# Interface substitutions in a minibinder against a RelE/ParE family toxin

The target is a type II toxin-antitoxin system RelE/ParE family toxin from Candidatus Micrarchaeota.

Target sequence: MSNSNLSIFEIKQVDEIEKDFKKIHVQGFGEDFERFLKALPGMLEEKEFYRYQGFVEISGLGKVVGNVYKARKVHCKSLHCKDKFRVIFQVFNKKVRVIEVYYKGNRENEDRQRILKYCQTPP

Starting binder sequence: MKNKTMTIKMSPEEIKEFKELMREGKKLKTKELKKRFKEIKKKFSDRILKEAAEALYDYLKDN

Folding the sequences together gives this model.
Amino acid sequence: MSNSNLSIFEIKQVDEIEKDFKKIHVQGFGEDFERFLKALPGMLEEKEFYRYQGFVEISGLGKVVGNVYKARKVHCKSLHCKDKFRVIFQVFNKKVRVIEVYYKGNRENEDRQRILKYCQTPP
Amino acid sequence: MKNKTMTIKMSPEEIKEFKELMREGKKLKTKELKKRFKEIKKKFSDRILKEAAEALYDYLKDN
Repeated sequence: MSNSNLSIFEIKQVDEIEKDFKKIHVQGFGEDFERFLKALPGMLEEKEFYRYQGFVEISGLGKVVGNVYKARKVHCKSLHCKDKFRVIFQVFNKKVRVIEVYYKGNRENEDRQRILKYCQTPP
Repeated sequence: MKNKTMTIKMSPEEIKEFKELMREGKKLKTKELKKRFKEIKKKFSDRILKEAAEALYDYLKDN
């Protein structure tokens, strides 16, 4: 137990994510989503990750803790695409709260009320 | 029922390697990026970190 200098990243999902997946009728996308989440810590450690890897910061939210991002490049292997799904997440101090996942064909933009519901507190 | 928390632990060296892979993903062609990913993956002893590195590589390739 001499690895006391480890950085610990926690990734949580809000309850509504289960409902989001019921609207996404794509076999195997749950595994793609989990694979994306596993990659987030490495991506988030790069200071300018949001400029170069298909992330956009969501602004105009008023008082939020940390930062809220939209990932625009989430690979869906069964559909052979990287640009049809969006993941919304909050980041603060190595903790991530996943707010929403959606298919662009089902909605144009993220649910800003859900973001405000969750993101005024730390993840 | 409530396993909604995923925890990933990384040493400073592992963080550095992930950051390097991120930066190189913007510059390197897929074949070169794959070579770098394999070099970096060898440095991780933890199966979950190896999976995380594979997921990052998959995200970065062809981007």

All structures and binding effects described here are computed, and none has been measured.

## Helix 1 and its neighbouring contacts

Step 1 makes R23→H and K26→Y in binder helix 1. After these substitutions, predicted affinity is about the same as for the parent, the best design so far and here the starting one. H23 only grazes target E46, with which the arginine forms a salt bridge, while Y26 rests against target Y52 as the lysine does. Aromatic packing may offset the lost charge pair, or both changes may matter little. Neither is kept.

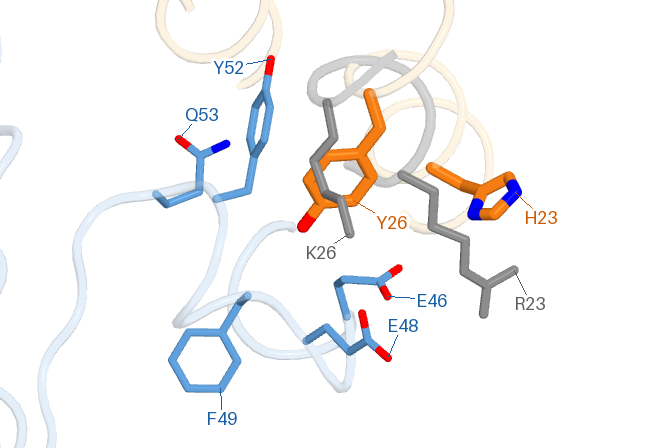
K26→Y and R23→H near target E46, F49 and Y52, with old side chains in gray, new ones in orange and target residues in blue. In every panel, a dashed line is a polar contact in that particular model; the discussion ignores those that don't recur across predictions.

If M6→V, K26→I and D62→W are made together (step 2), predicted binding goes down. On the binder's strand, V6 keeps the backbone hydrogen bond to target I11 but loses methionine's packing against target I11, L37 and K38. I26 still meets target Y52, and W62 in helix 3 gains a patch that includes target H75, K77 and H80. Valine's short reach is a plausible cause, though it is not tested alone. The parent stands.

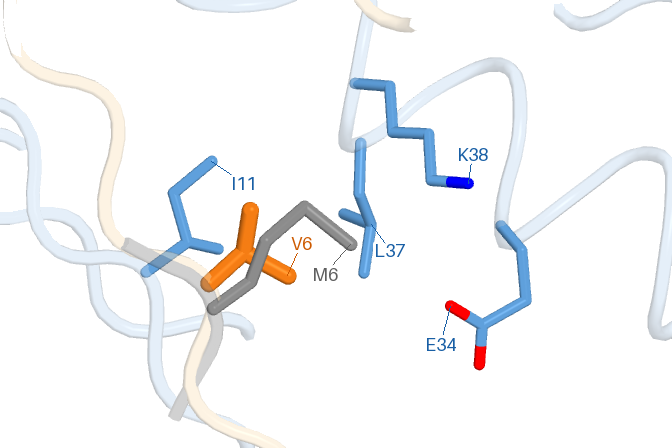
M6→V beside target I11, E34, L37 and K38.

## Helix 3 opposite target K38

The step 3 variant, with I15→T, K26→Q and A52→W, is seemingly a weaker binder when modelled with the target. T15 and Q26 keep their respective partners, target E45 and Y52, and W52 extends alanine's contact with target K38 to A39. The contacts do not explain the decline, and the substitutions are dropped.

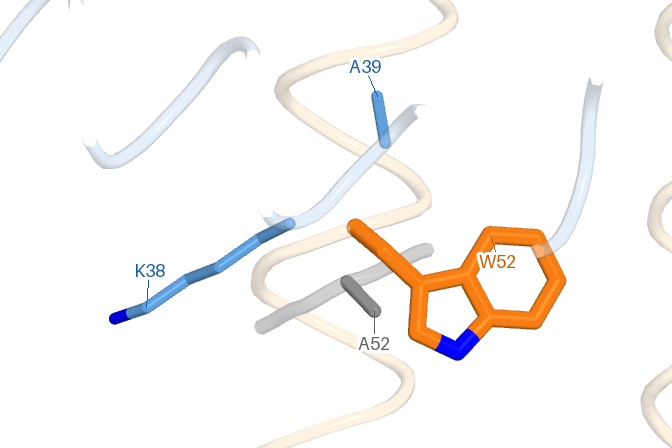
A52→W beside target K38 and A39.

After A52→K alone (step 4), predicted affinity is lower. Alanine sits against target K38, whereas K52 finds no lasting partner, and binder M6 also loses touch with that lysine. Repulsion between neighbouring positive charges may contribute, and a preference for a small residue would fit the tryptophan result too. A52 stays.

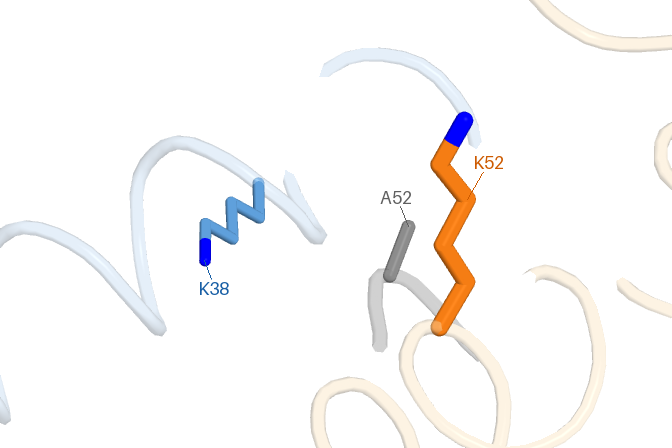
A52→K beside target K38.

## Helix 1 and the chain termini

If M22→Y and D62→N are introduced (step 5), predicted binding goes up. Y22 retains methionine's contacts with target M43, E46 and F49, adds target Y52, and hydrogen-bonds to the backbone of target F49. Where D62 only brushes target K82, N62 lies against target H75 and K82, hydrogen-bonding to the former and, through its backbone, to the latter. A ring with a polar tip and a neutral amide both appear to suit their surroundings, but their contributions cannot be separated. This variant becomes the parent.

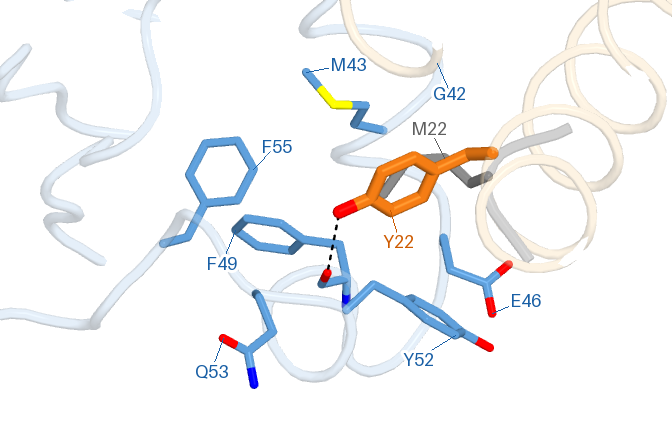
M22→Y among target M43, E46, F49 and Y52.

The K2→I variant (step 6), modelled in complex with the target, is seemingly a stronger binder. Position 2 lies in the binder's N-terminal loop, and neither side chain makes persistent contact with the target, so the interface offers no explanation. I2 is carried forward.

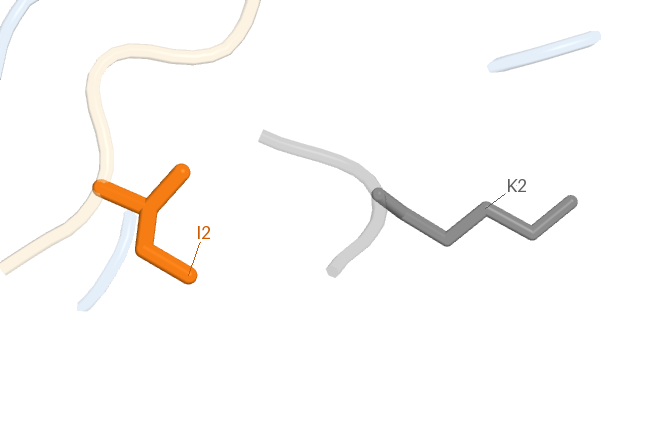
K2→I, with the old binder laid onto the new pose and no target residue near enough to draw.

After N3→D, K4→S and E51→K (step 7), predicted affinity is far lower. In the binder's loop, D3 loses a faint contact with target Q13, and S4 lacks the backbone hydrogen bond that K4 makes to it. In helix 3, K51 gives up the salt bridge to target K38. Reversing the charge opposite a lysine is a likely cost, although the loop changes may share the blame. None is retained.

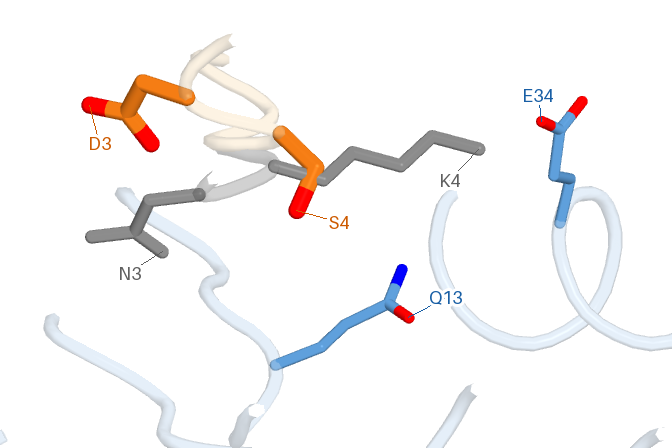
K4→S and N3→D near target Q13 and E34.

If R23→K is made in helix 1 (step 8), modelled binding goes down. Lysine still touches target E46 but does not reproduce the salt bridge, suggesting that arginine's reach and geometry offer something that charge alone does not. H23 also lacks the bridge in step 1, where Y26 may compensate. The parent keeps R23.

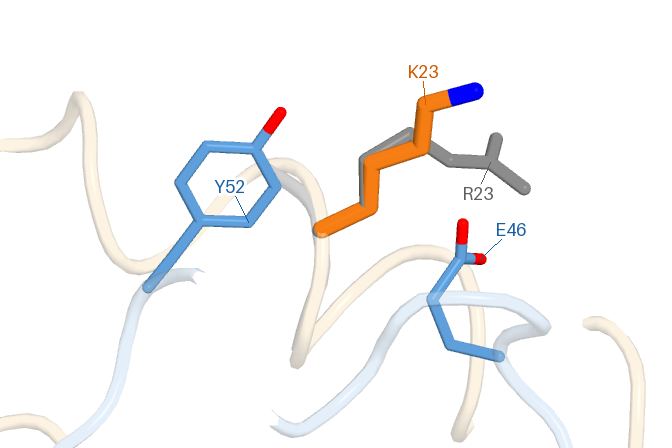
R23→K near target E46 and Y52.

## The helical face over target R35 to E46

The variant with P12→I and A55→D (step 9) is seemingly a much weaker binder in the model. It has no reliable bound arrangement, so only the parent's contacts can be interpreted. There, P12 at the start of helix 1 hardly reaches target N5, while A55 nestles among target R35, K38 and A39. Aspartate may be too large or polar for that space despite the nearby positive charges, and removing proline may disturb the helix start. Both substitutions are discarded.

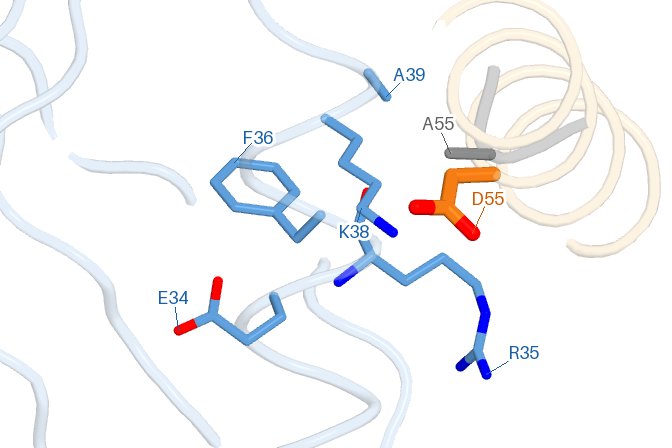
A55→D, laid onto the parent's pose, near target R35, K38 and A39.

After K19→Y, K26→M and L56→T (step 10), computed affinity is far lower, and the binder cannot be placed with confidence. In the parent, K19 lies along target E45 and E46, K26 hydrogen-bonds to the backbone of target Y52, and L56 covers target A39 and M43. Removing positive charge beside two glutamates could hurt, as could making a hydrophobic contact smaller and more polar. The parent is unchanged.

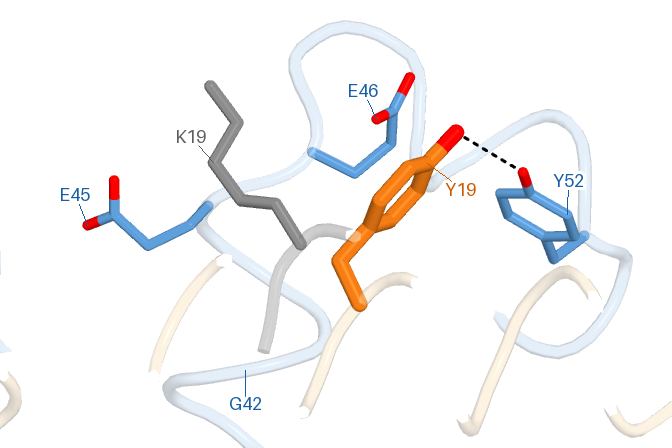
K19→Y near target G42, E45, E46 and Y52.

If Y22→H, L56→N and N62→R are combined (step 11), predicted binding drops sharply. The pose is again uncertain. These substitutions replace both residues gained in step 5 and put an amide where leucine meets target A39 and M43. As in step 10, a polar residue at binder position 56 is a suspect, but it is not isolated. All are set aside.

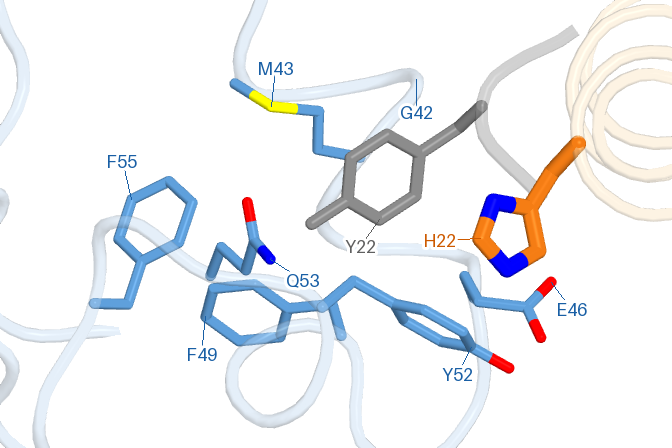
Y22→H, laid onto the parent's pose, among target M43, E46, F49 and Y52.

The step 12 variant, carrying A52→L, A55→M and D58→E in helix 3, is seemingly a far weaker binder when modelled. No dependable complex emerges. In the parent, A52 skims target K38 and A39, A55 fits against both and target R35, and D58 forms a salt bridge with that arginine. Enlarging both alanines may hold the helices apart, and the longer acid may misalign the charge pair. The parent is retained.

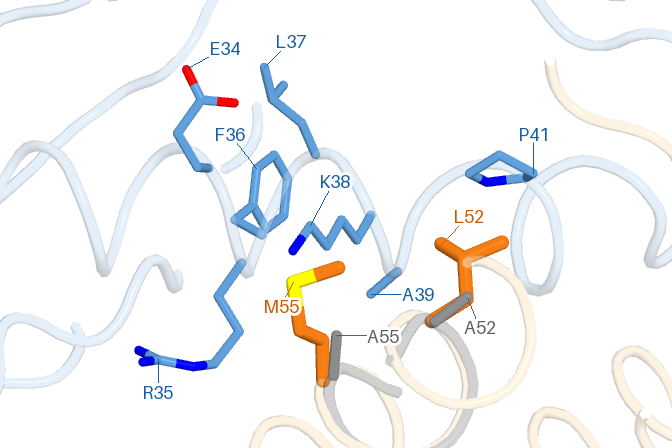
A55→M and A52→L, laid onto the parent's pose, opposite target R35, K38 and A39.

After L56→F alone (step 13), predicted affinity is much lower. The ring keeps target M43 but loses target A39. Binder I8, I48 and A52 gain contact with target K38 as A55 loses it, and Y22 loses its hydrogen bond to target F49. In this background, the larger side chain appears to shift how the helices sit, and it is not adopted.

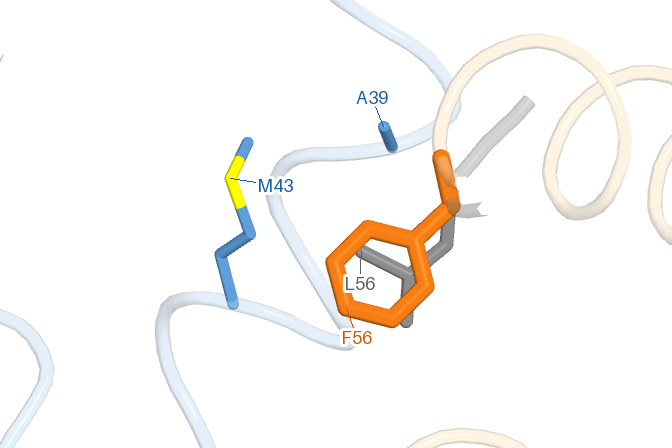
L56→F beside target A39 and M43.

## The strand and adjoining helices

If M10→F and I15→V are made (step 14), predicted binding falls steeply. F10 reproduces methionine's backbone hydrogen bond to target S7 and its contacts with target F9 and P41. The shorter V15 keeps target E45 but no longer reaches target F9, and binder Y22 loses target Y52. These modest changes do not readily account for so large a fall. The parent stands.

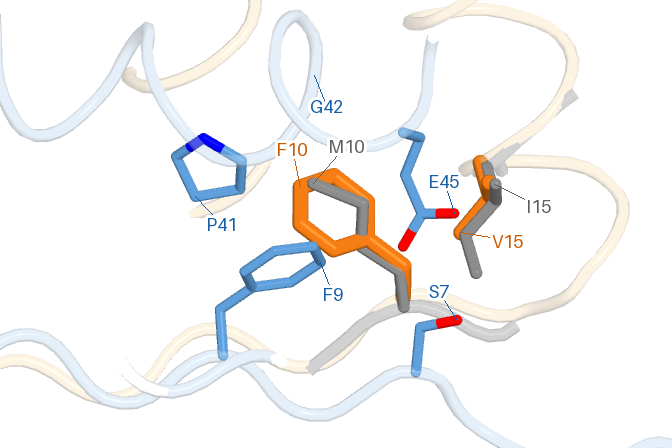
M10→F and I15→V near target S7, F9, P41 and E45.

The variant pairing M10→F with S11→T (step 15), modelled on the target, is seemingly a much weaker binder. F10 again preserves methionine's contacts, while T11 grazes only target L6, where serine also brushes target S4 and N5. Since this step and the previous one share F10, a rigid ring may fit less well than flexible methionine, although neither tests it alone. M10 and S11 remain.

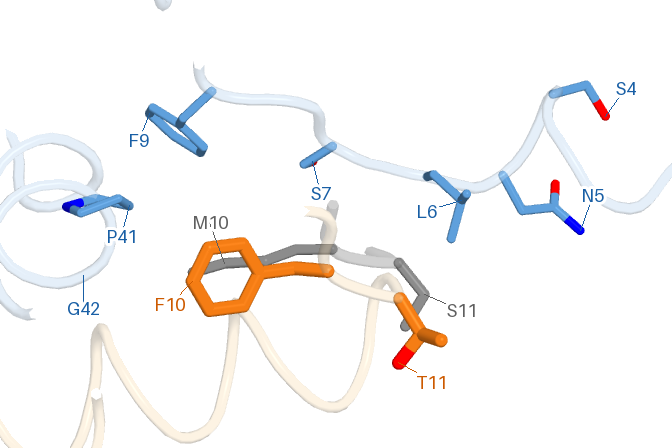
M10→F and S11→T near target L6, S7, F9 and P41.

After I8→F, I48→L and L56→F (step 16), predicted affinity is higher. F8 keeps the backbone hydrogen bond to target F9 and broadens the side-chain contact from target P41 to include F9, I11 and K38. In helix 3, L48 just reaches target K38, where isoleucine has no stable contact, and F56 covers target G42 and M43 instead of A39 and M43. Because F56 alone is strongly unfavourable, F8, L48 or both probably accommodate it or outweigh its cost. The gain comes despite the loss of binder K4's hydrogen bond to target Q13 and of helix 1 contacts with target F9 (from I15) and E45 (from K19). All three substitutions are kept.

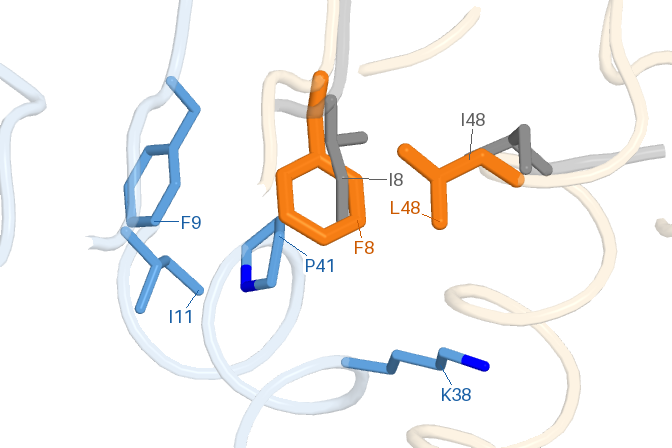
I8→F and I48→L near target F9, I11, K38 and P41.

## The whole interface

The step 16 design is the best overall and is predicted to bind far better than the starting binder. It carries K2→I, I8→F, M22→Y, I48→L, L56→F and D62→N, and its interface is modelled with confidence.

Final binder sequence: MINKTMTFKMSPEEIKEFKELYREGKKLKTKELKKRFKEIKKKFSDRLLKEAAEAFYDYLKNN

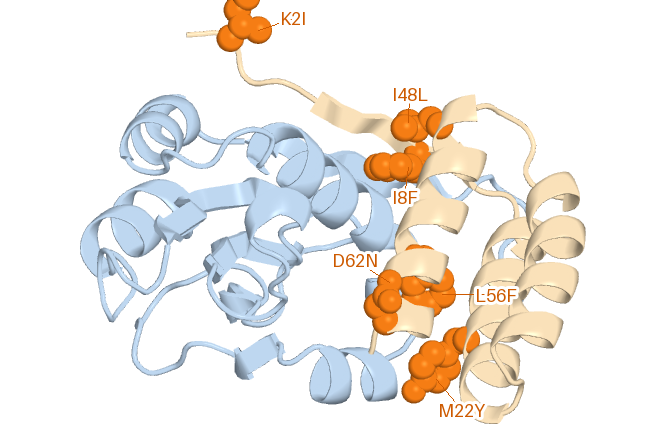
The final complex, with the target in pale blue, the binder in pale orange and side chains that differ from the start as orange spheres.

The predictions favour a binder strand whose positions 6, 8 and 10 pair through the backbone with target I11, F9 and S7, respectively. Flexible methionines at 6 and 10 flank an aromatic residue at 8. In helix 1, the favoured design sets I15, F18 and Y22 against target E45, G42 and E46, although Y22's wider contacts from step 5 are not evident in the final model. Arginine is preferred to lysine at 23. Isoleucine is preferred to lysine at 2, for no visible reason.

In helix 3, the predictions favour acids at 51 and 58 to pair with target K38 and R35, alanines at 52 and 55, and a hydrophobic residue at 56 over target M43. Binder Y59, never varied, spans a broad patch including target F36, M43 and H75, and the backbone of N62 bonds to target K82.

The predictions argue against lysine at binder position 52 and against phenylalanine at 56 on its own. On the less direct evidence of combined substitutions, they also disfavour a short side chain at 6, a ring at 10, positive charge at 51, larger residues at 52 or 55, and polar residues at 56.